The target was a UPF0033 domain-containing protein from Alphaproteobacteria, or possibly one domain of it.

Target sequence: MQKKIMNIINLSGEVCPMTFVKTRLAIEKINYGERIKVIFDSSEAEVNVPRSLKELNHKIIEINKLDQNNFYIIIEK

The binder was an antibody Fv, with heavy chain (HC) and light chain (LC) each numbered sequentially. Residues without a chain label belong to the target.

Starting design: VH: QVQLQQSGPGLVKPSGTLSLTCAVSGASISGKYIWSWVRQSPGRGLEWIGGIYPNGEKVYSPSLKSRVTMSVDQPKNQFSLHLTSVTAADTAVYYCARRRSGDEYWGQGTLVTVSS VL: DIQLTQSPSSLSVSVGDRVTITCRASQAVLHFLAWYQQKPGKAPKLLLYAASERASGVPSRFSGSGSGTDFTLTISSLQPEDFATYYCQHYLLGFFFGGGTKVEIK

Modelled complex:
Amino acid sequence: MQKKIMNIINLSGEVCPMTFVKTRLAIEKINYGERIKVIFDSSEAEVNVPRSLKELNHKIIEINKLDQNNFYIIIEK
Amino acid sequence: QVQLQQSGPGLVKPSGTLSLTCAVSGASISGKYIWSWVRQSPGRGLEWIGGIYPNGEKVYSPSLKSRVTMSVDQPKNQFSLHLTSVTAADTAVYYCARRRSGDEYWGQGTLVTVSS
Amino acid sequence: DIQLTQSPSSLSVSVGDRVTITCRASQAVLHFLAWYQQKPGKAPKLLLYAASERASGVPSRFSGSGSGTDFTLTISSLQPEDFATYYCQHYLLGFFFGGGTKVEIK
Repeated sequence: MQKKIMNIINLSGEVCPMTFVKTRLAIEKINYGERIKVIFDSSEAEVNVPRSLKELNHKIIEINKLDQNNFYIIIEK
Repeated sequence: QVQLQQSGPGLVKPSGTLSLTCAVSGASISGKYIWSWVRQSPGRGLEWIGGIYPNGEKVYSPSLKSRVTMSVDQPKNQFSLHLTSVTAADTAVYYCARRRSGDEYWGQGTLVTVSS
Repeated sequence: DIQLTQSPSSLSVSVGDRVTITCRASQAVLHFLAWYQQKPGKAPKLLLYAASERASGVPSRFSGSGSGTDFTLTISSLQPEDFATYYCQHYLLGFFFGGGTKVEIK
């Protein structure tokens, strides 16, 4: 059964640490087993956000490029 | 070459308003940076006052939040600090700064004395 | 609010010494910790960010370690230009500084 993405949150234009802070706040708003997709346009966030999620034992399902300047992370609570 | 040039009065009367401006050259104020104010006094060390994030969001130190405002003047490429109801405890050197991870620039510092 | 406690508050050392300064956070700040150097009459200068990353132009004798609540700045062999005050700063929930560590010539 395919798991549903509850929200897509666009954090383009955000900088460290707000990229992580707002991602964490979005995770707090979902239930266990639910997923969110978060979009970033910062090479800094591509390193720092996954690092911080792993430090807090959050589940990262997928990290991929959307286009030349943007990437996303799918996270499961 | 990015430079942050501070201006504003160095003497403020008690209960008055401290007002400082930071003029930015070599970079746009509307870039993806955090524009912040920090102050330093001999007895308290470095104290962050607040910052303006790229989306225009403003975050202030909880201890100063009720008395501080910050603003951006995009046409002049400047950002400003206003601190109301000042006392002698607000006497400090005030710095503006631009932050993005390991890329930081600081203004020259402005000594502001609160004295009657 | 997350308090940062630096120790020691001052050090008396010689050129060539290994210097270790610690910073303890009252709550976890993950890796969102920076170190600054400040000389009299000057603005602070960023040395390290993300706990261990050197800012551009910072010599390799400066290194940082730690995560969560306990962080260390190390100067492997102190040079004459390194006599200064050093501050830690967390930037997870706001931007808050430690009390500073003054490194003085013996």

The site combined loops around V15 and D41 with helical surfaces around F20 and from E44 to L56. Initially, the HC mainly covered the loops, while the LC lay against the helices.

All structures and binding effects described here came from computer prediction, not from experiments.

## Design 1: HC N55Y and LC F32L

HC N55, in CDR-H2, hydrogen-bonded to E14, while LC F32, in CDR-L1, rested on C16, P17 and F20. With tyrosine and leucine in their places, the modelled interaction got weaker. The tyrosine lay along S12, G13 and E14 and bonded to the S12 backbone, but the leucine only grazed C16. Lost aromatic packing may have mattered, though neither substitution was tested alone.

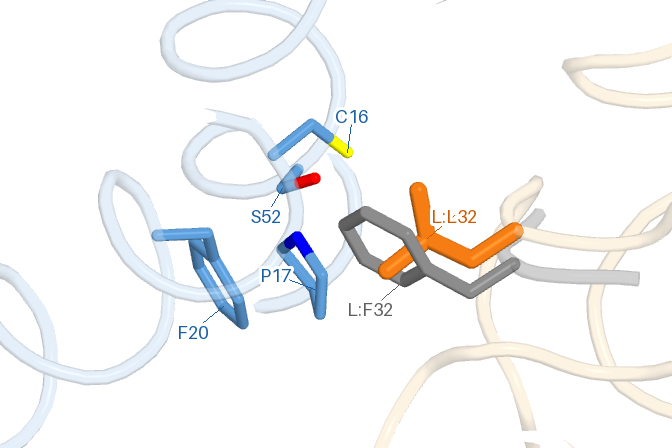
LC F32L near C16, P17 and F20, with the old side chain gray, the new one orange and target residues blue. Dashes in these pictures mark polar contacts in a single prediction; only those that persist from model to model count as bonds in the text.

## Design 2: HC I34M

HC I34, in CDR-H1, sat against V15. Methionine here was predicted to be deleterious. The more flexible side chain found no steady contact, and although HC Y53 now reached V15, that apparently did not compensate.

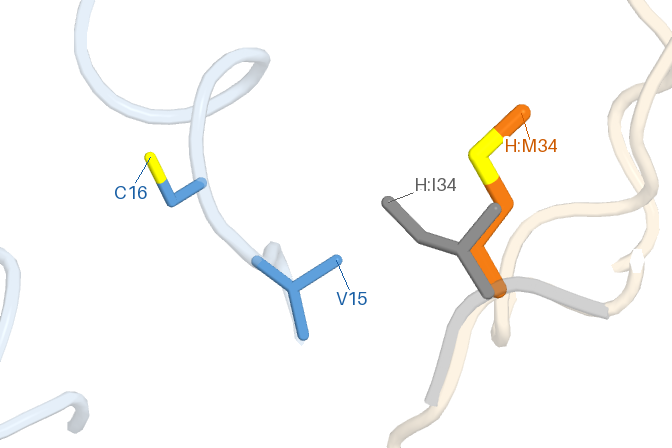
HC I34M beside V15 and C16.

## Design 3: LC F32Y

This substitution added a hydroxyl to the ring covering C16, P17 and F20. The modelled interaction got stronger, making this the running best. Tyrosine kept those contacts and hydrogen-bonded to N48 and S52, which probably suited a nonpolar patch with a polar rim.

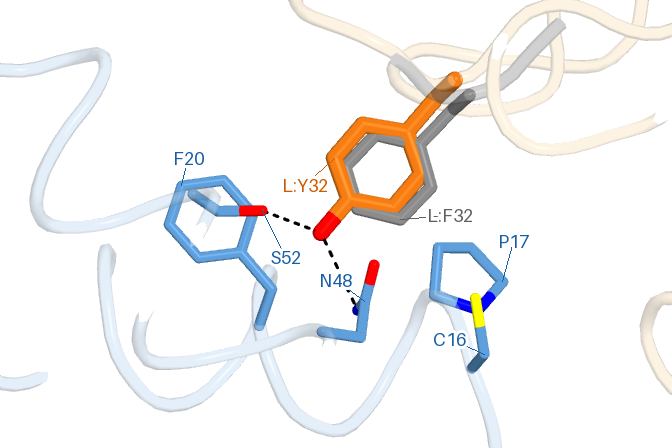
LC F32Y among C16, P17, F20, N48 and S52.

## Design 4: LC H31N

In the running best, LC H31 of CDR-L1 hydrogen-bonded to N48 and E55 and leaned on R51 and S52. Asparagine weakened the modelled interaction. The smaller residue only brushed those partners, and a new bond from LC S67 to E55 seemingly fell short of replacing them.

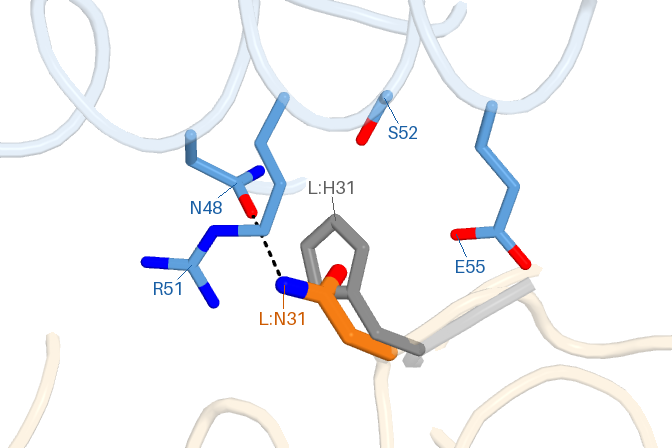
LC H31N facing N48, R51, S52 and E55.

## Design 5: LC H31N and LC L93P

The same replacement of the helix-binding histidine came with proline at LC L93, a CDR-L3 residue lacking any steady contact. The pair was predicted to be deleterious. Proline reached M18, but asparagine again sat loosely against the helix, a likely source of the loss.

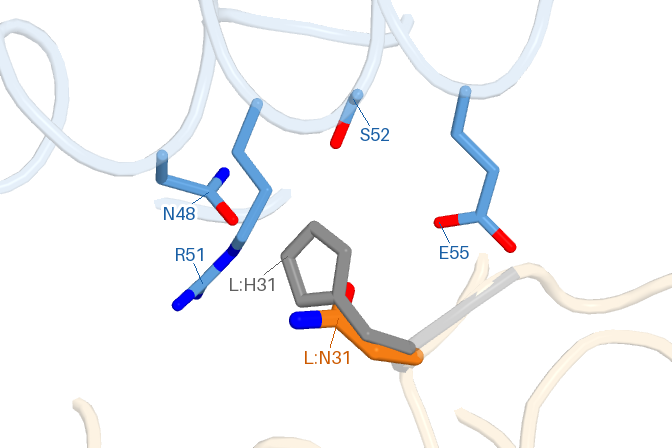
LC H31N with N48, R51, S52 and E55.

## Design 6: HC K32N and LC Y32R

HC K32, in CDR-H1, touched G13 and formed a salt bridge with D41, while LC Y32 covered the P17 and F20 patch. Replacing both was predicted to be strongly deleterious, and the antibody could not be placed reliably. A charge pair and an aromatic contact were removed together, so their shares remained unknown.

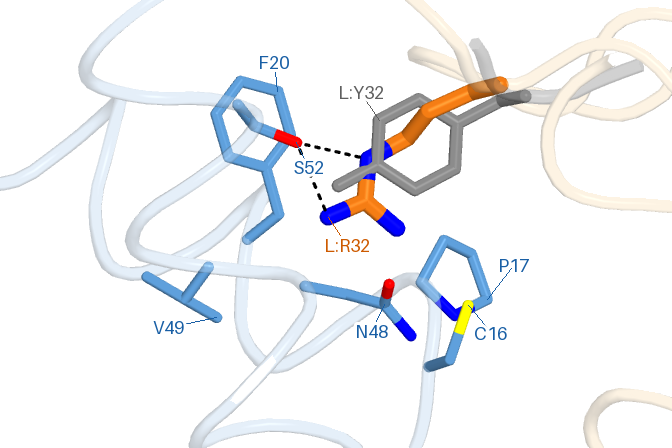
LC Y32R near C16, P17, F20, N48 and S52.

## Design 7: LC Y32W

Tryptophan offered a larger ring than LC Y32, which combined its packing with hydrogen bonds to N48 and S52. The modelled interaction got weaker. The packing partners and the S52 bond remained, but the N48 bond disappeared, suggesting that the bulkier ring fitted the polar rim less well.

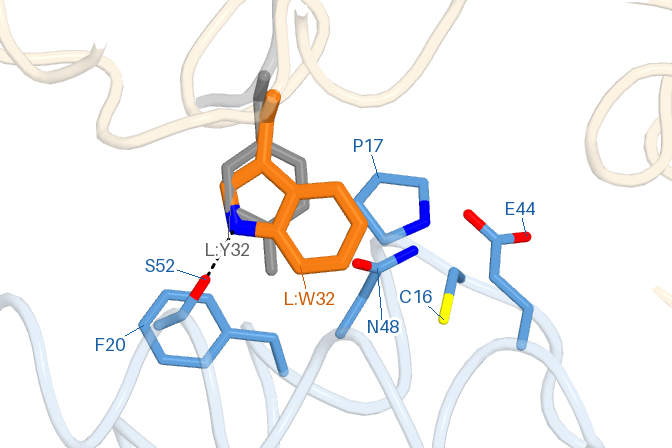
LC Y32W against C16, P17, F20, N48 and S52.

## Design 8: HC P54L

HC P54, in CDR-H2, nestled against V15. The predicted effect of leucine was deleterious. It touched G13 instead, while HC Y53 picked up V15 and LC Y91 reached C16. Proline's rigid ring may have held the loop in a more suitable shape.

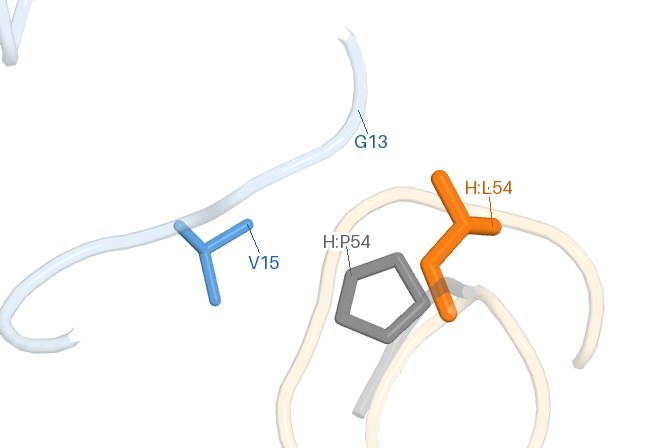
HC P54L beside G13 and V15.

## Design 9: HC I34W and LC Y32F

This design enlarged HC I34, which touched V15, and removed the hydroxyl linking LC Y32 to N48 and S52. The modelled interaction became much weaker. Tryptophan found no lasting contact, phenylalanine kept most of the packing without the hydrogen bonds, and HC N55 released E14. Either substitution could have contributed.

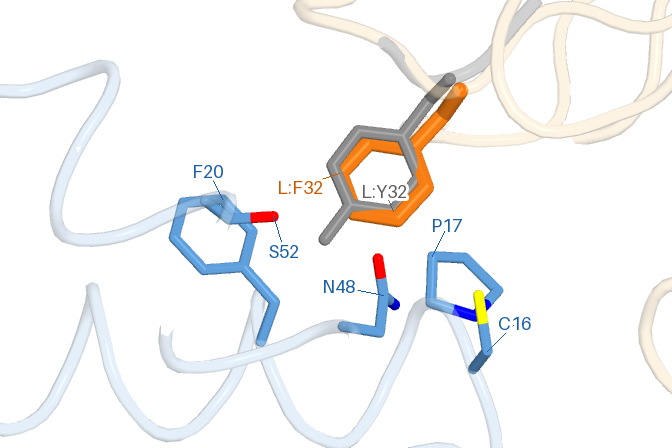
LC Y32F among C16, P17, F20, N48 and S52.

## Design 10: LC Y32V

Valine replaced the tyrosine spanning C16, P17, F20, N48 and S52. This was predicted to be strongly deleterious, with no dependable binding geometry. A short, branched side chain presumably could not cover the same surface.

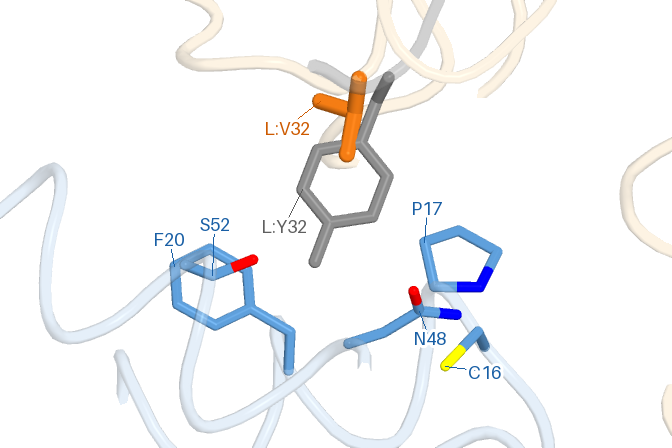
LC Y32V with C16, P17, F20, N48 and S52.

## Design 11: LC L30I

LC L30, in CDR-L1, lay against F20, E55 and L56. Isoleucine was predicted to be neutral, and the running best stayed unchanged. It kept those neighbors and added S52, suggesting that this spot tolerated either hydrophobic shape.

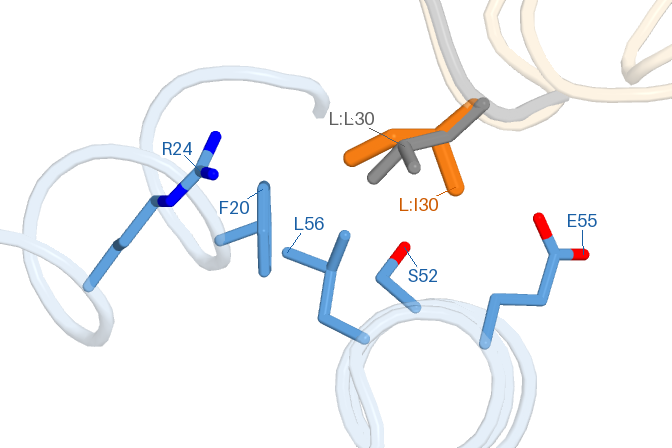
LC L30I near F20, S52, E55 and L56.

## Design 12: HC I34M and LC H31N

Two earlier substitutions were combined, replacing the isoleucine on V15 and the histidine bonded to N48 and E55. Together they were predicted to be beneficial, and both entered the running best.

Methionine only skimmed V15, while asparagine touched R51 and made a backbone hydrogen bond with N48. Elsewhere, HC R100 of CDR-H3 gained a salt bridge with D41, a bond to the E14 backbone and contact with V15. That may have outweighed the lost links from HC N55 to E14, HC E57 to K22 and LC Y32 to N48. Each substitution had been unfavorable alone, methionine in the starting background, so the gain seemed to depend on context.

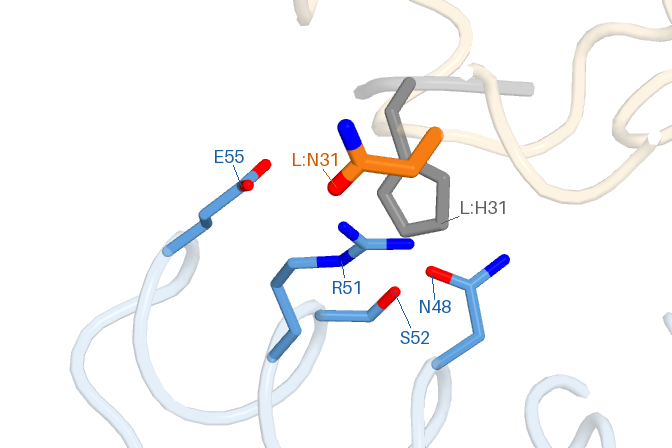
LC H31N alongside N48, R51, S52 and E55.

## Design 13: LC Y32K

LC Y32, now resting on P17, F20 and N48, was changed to lysine. The modelled interaction weakened sharply, and no trustworthy arrangement emerged. A flexible, charged chain was probably a poor stand-in for a ring on this largely nonpolar patch.

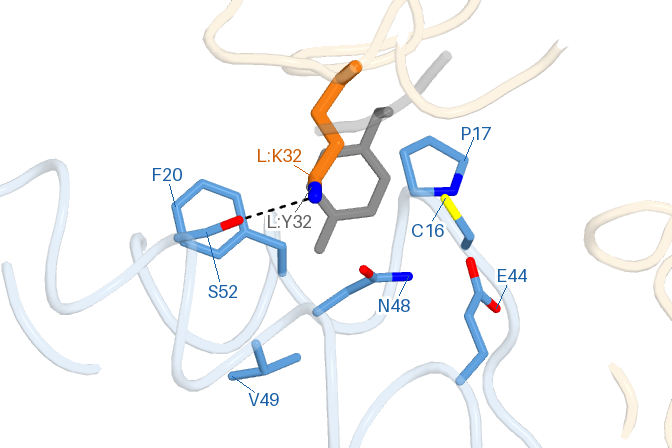
LC Y32K near P17, F20 and N48.

## Design 14: HC S101D

HC S101, in CDR-H3, hydrogen-bonded to S43 and the E44 backbone. Aspartate strengthened the modelled interaction and was carried into the running best. It bonded to S42 and S43, including the S43 backbone. Carboxylates often suit the start of a helix, which may explain the gain despite the nearby negative charge of E44.

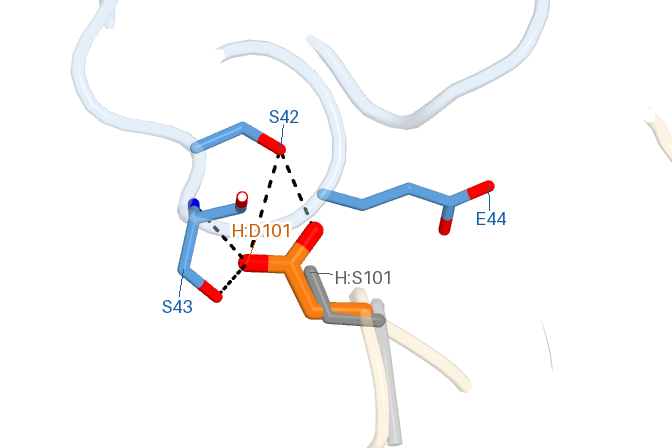
HC S101D at S42, S43 and E44.

## Design 15: HC Y33D

HC Y33, in CDR-H1, had only a glancing contact with V15. Aspartate was predicted to be strongly deleterious. It too just grazed V15, but HC R100 lost its hold on E14, V15 and D41. The tyrosine may have supported that arginine, or the new charge may have diverted it.

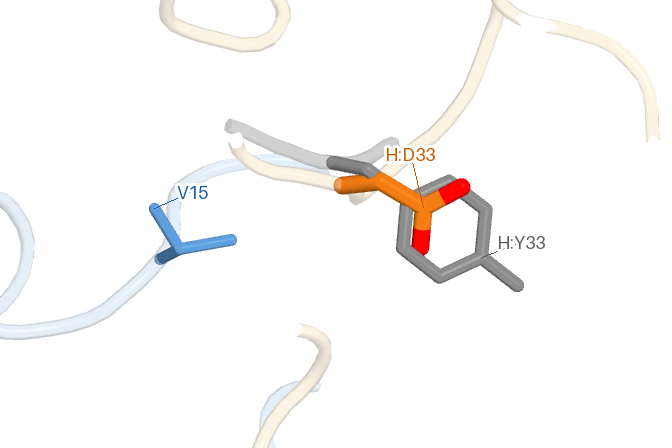
HC Y33D next to V15.

## Design 16: HC Y53I and HC D101R

HC Y53, in CDR-H2, covered V15 and M18, and HC D101 bonded to S42 and S43. With isoleucine and arginine, the modelled interaction got far weaker and the complex could not be modelled with confidence. Losing the ring, reversing the charge, or both could have been responsible.

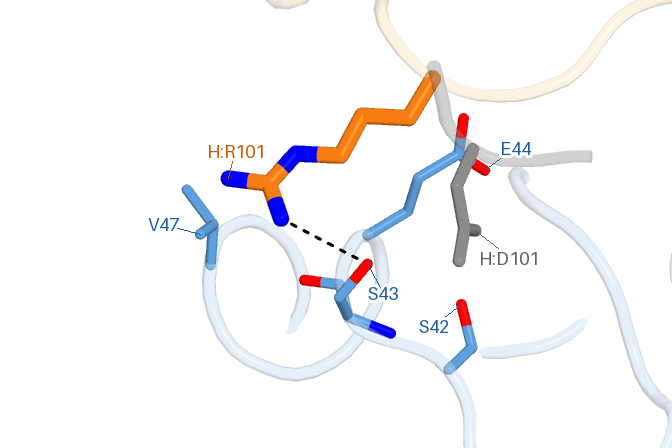
HC D101R near S42, S43, E44 and V47.

## Design 17: HC Y33M and HC D101N

Methionine replaced the tyrosine brushing V15, and asparagine the aspartate bonded to S42 and S43. The predicted effect was strongly deleterious. Methionine still hardly met V15, and asparagine bonded only to S42. HC K32 switched its salt bridge from D41 to E14, HC Y53 left M18 and HC P54 left V15. The disruption could not be assigned to either substitution.

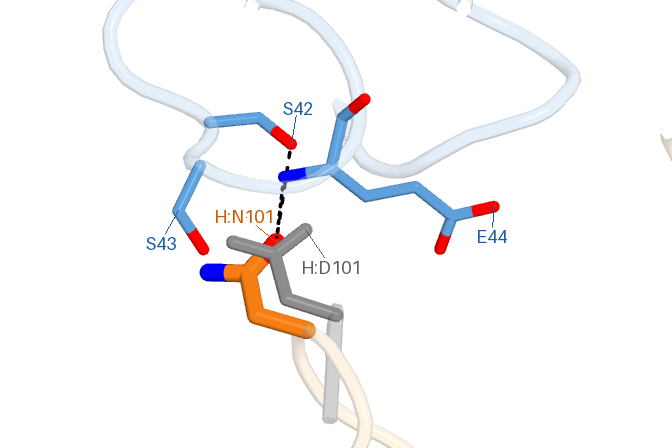
HC D101N with S42, S43 and E44.

## Design 18: LC Y49E

LC Y49, a framework residue, lay against E44. Glutamate made the modelled interaction much weaker. It still touched E44, but HC D101 lost contact with that residue and HC R100 with S42. Another acid in this already negative corner probably caused repulsion.

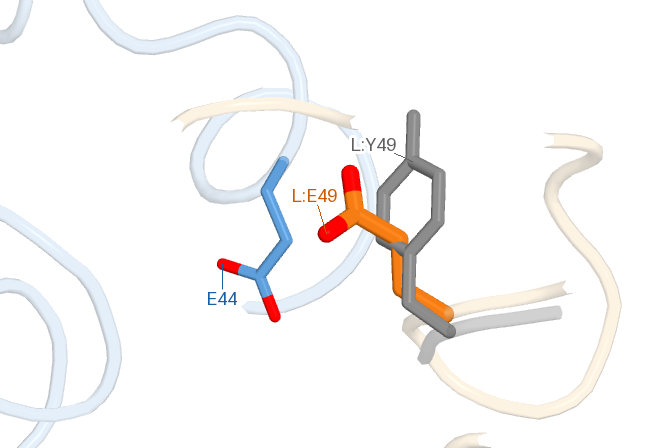
LC Y49E beside E44.

## What the target wants

The overall best was design 14, carrying HC I34M, HC S101D, LC H31N and LC F32Y. Its predicted binding was far stronger than that of the start, with a confidently modelled interface.

Final design: VH: QVQLQQSGPGLVKPSGTLSLTCAVSGASISGKYMWSWVRQSPGRGLEWIGGIYPNGEKVYSPSLKSRVTMSVDQPKNQFSLHLTSVTAADTAVYYCARRRDGDEYWGQGTLVTVSS VL: DIQLTQSPSSLSVSVGDRVTITCRASQAVLNYLAWYQQKPGKAPKLLLYAASERASGVPSRFSGSGSGTDFTLTISSLQPEDFATYYCQHYLLGFFFGGGTKVEIK

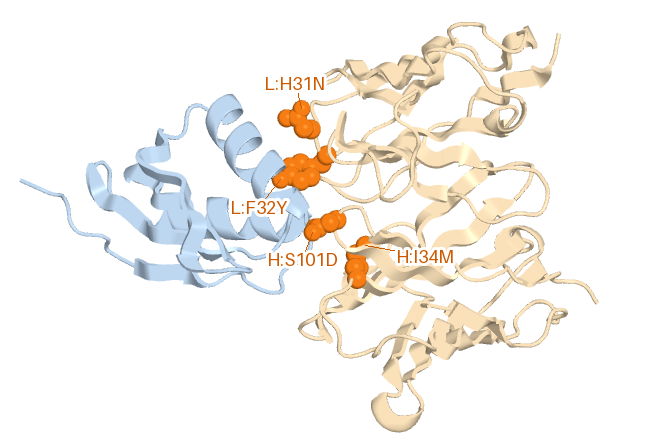
The final complex, with the target pale blue, the binder pale orange and side chains that differ from the start as orange spheres.

On the LC, the predictions favored tyrosine at position 32 over P17 and F20. Phenylalanine and tryptophan did less well, and valine and lysine far worse. Leucine or isoleucine suited LC 30, beside F20 and L56, while tyrosine at LC 49 was much preferred to an acid facing E44.

On the HC, they favored aspartate at position 101, bonding to S42 and S43. Basic HC K32 and HC R100 paired with D41, and HC Y53 and HC P54 covered V15, although only the proline was tested alone. HC Y33 appeared worth keeping despite its faint contact. Finally, the predictions supported HC M34 and LC N31 together, but gave no reason to introduce either without the other.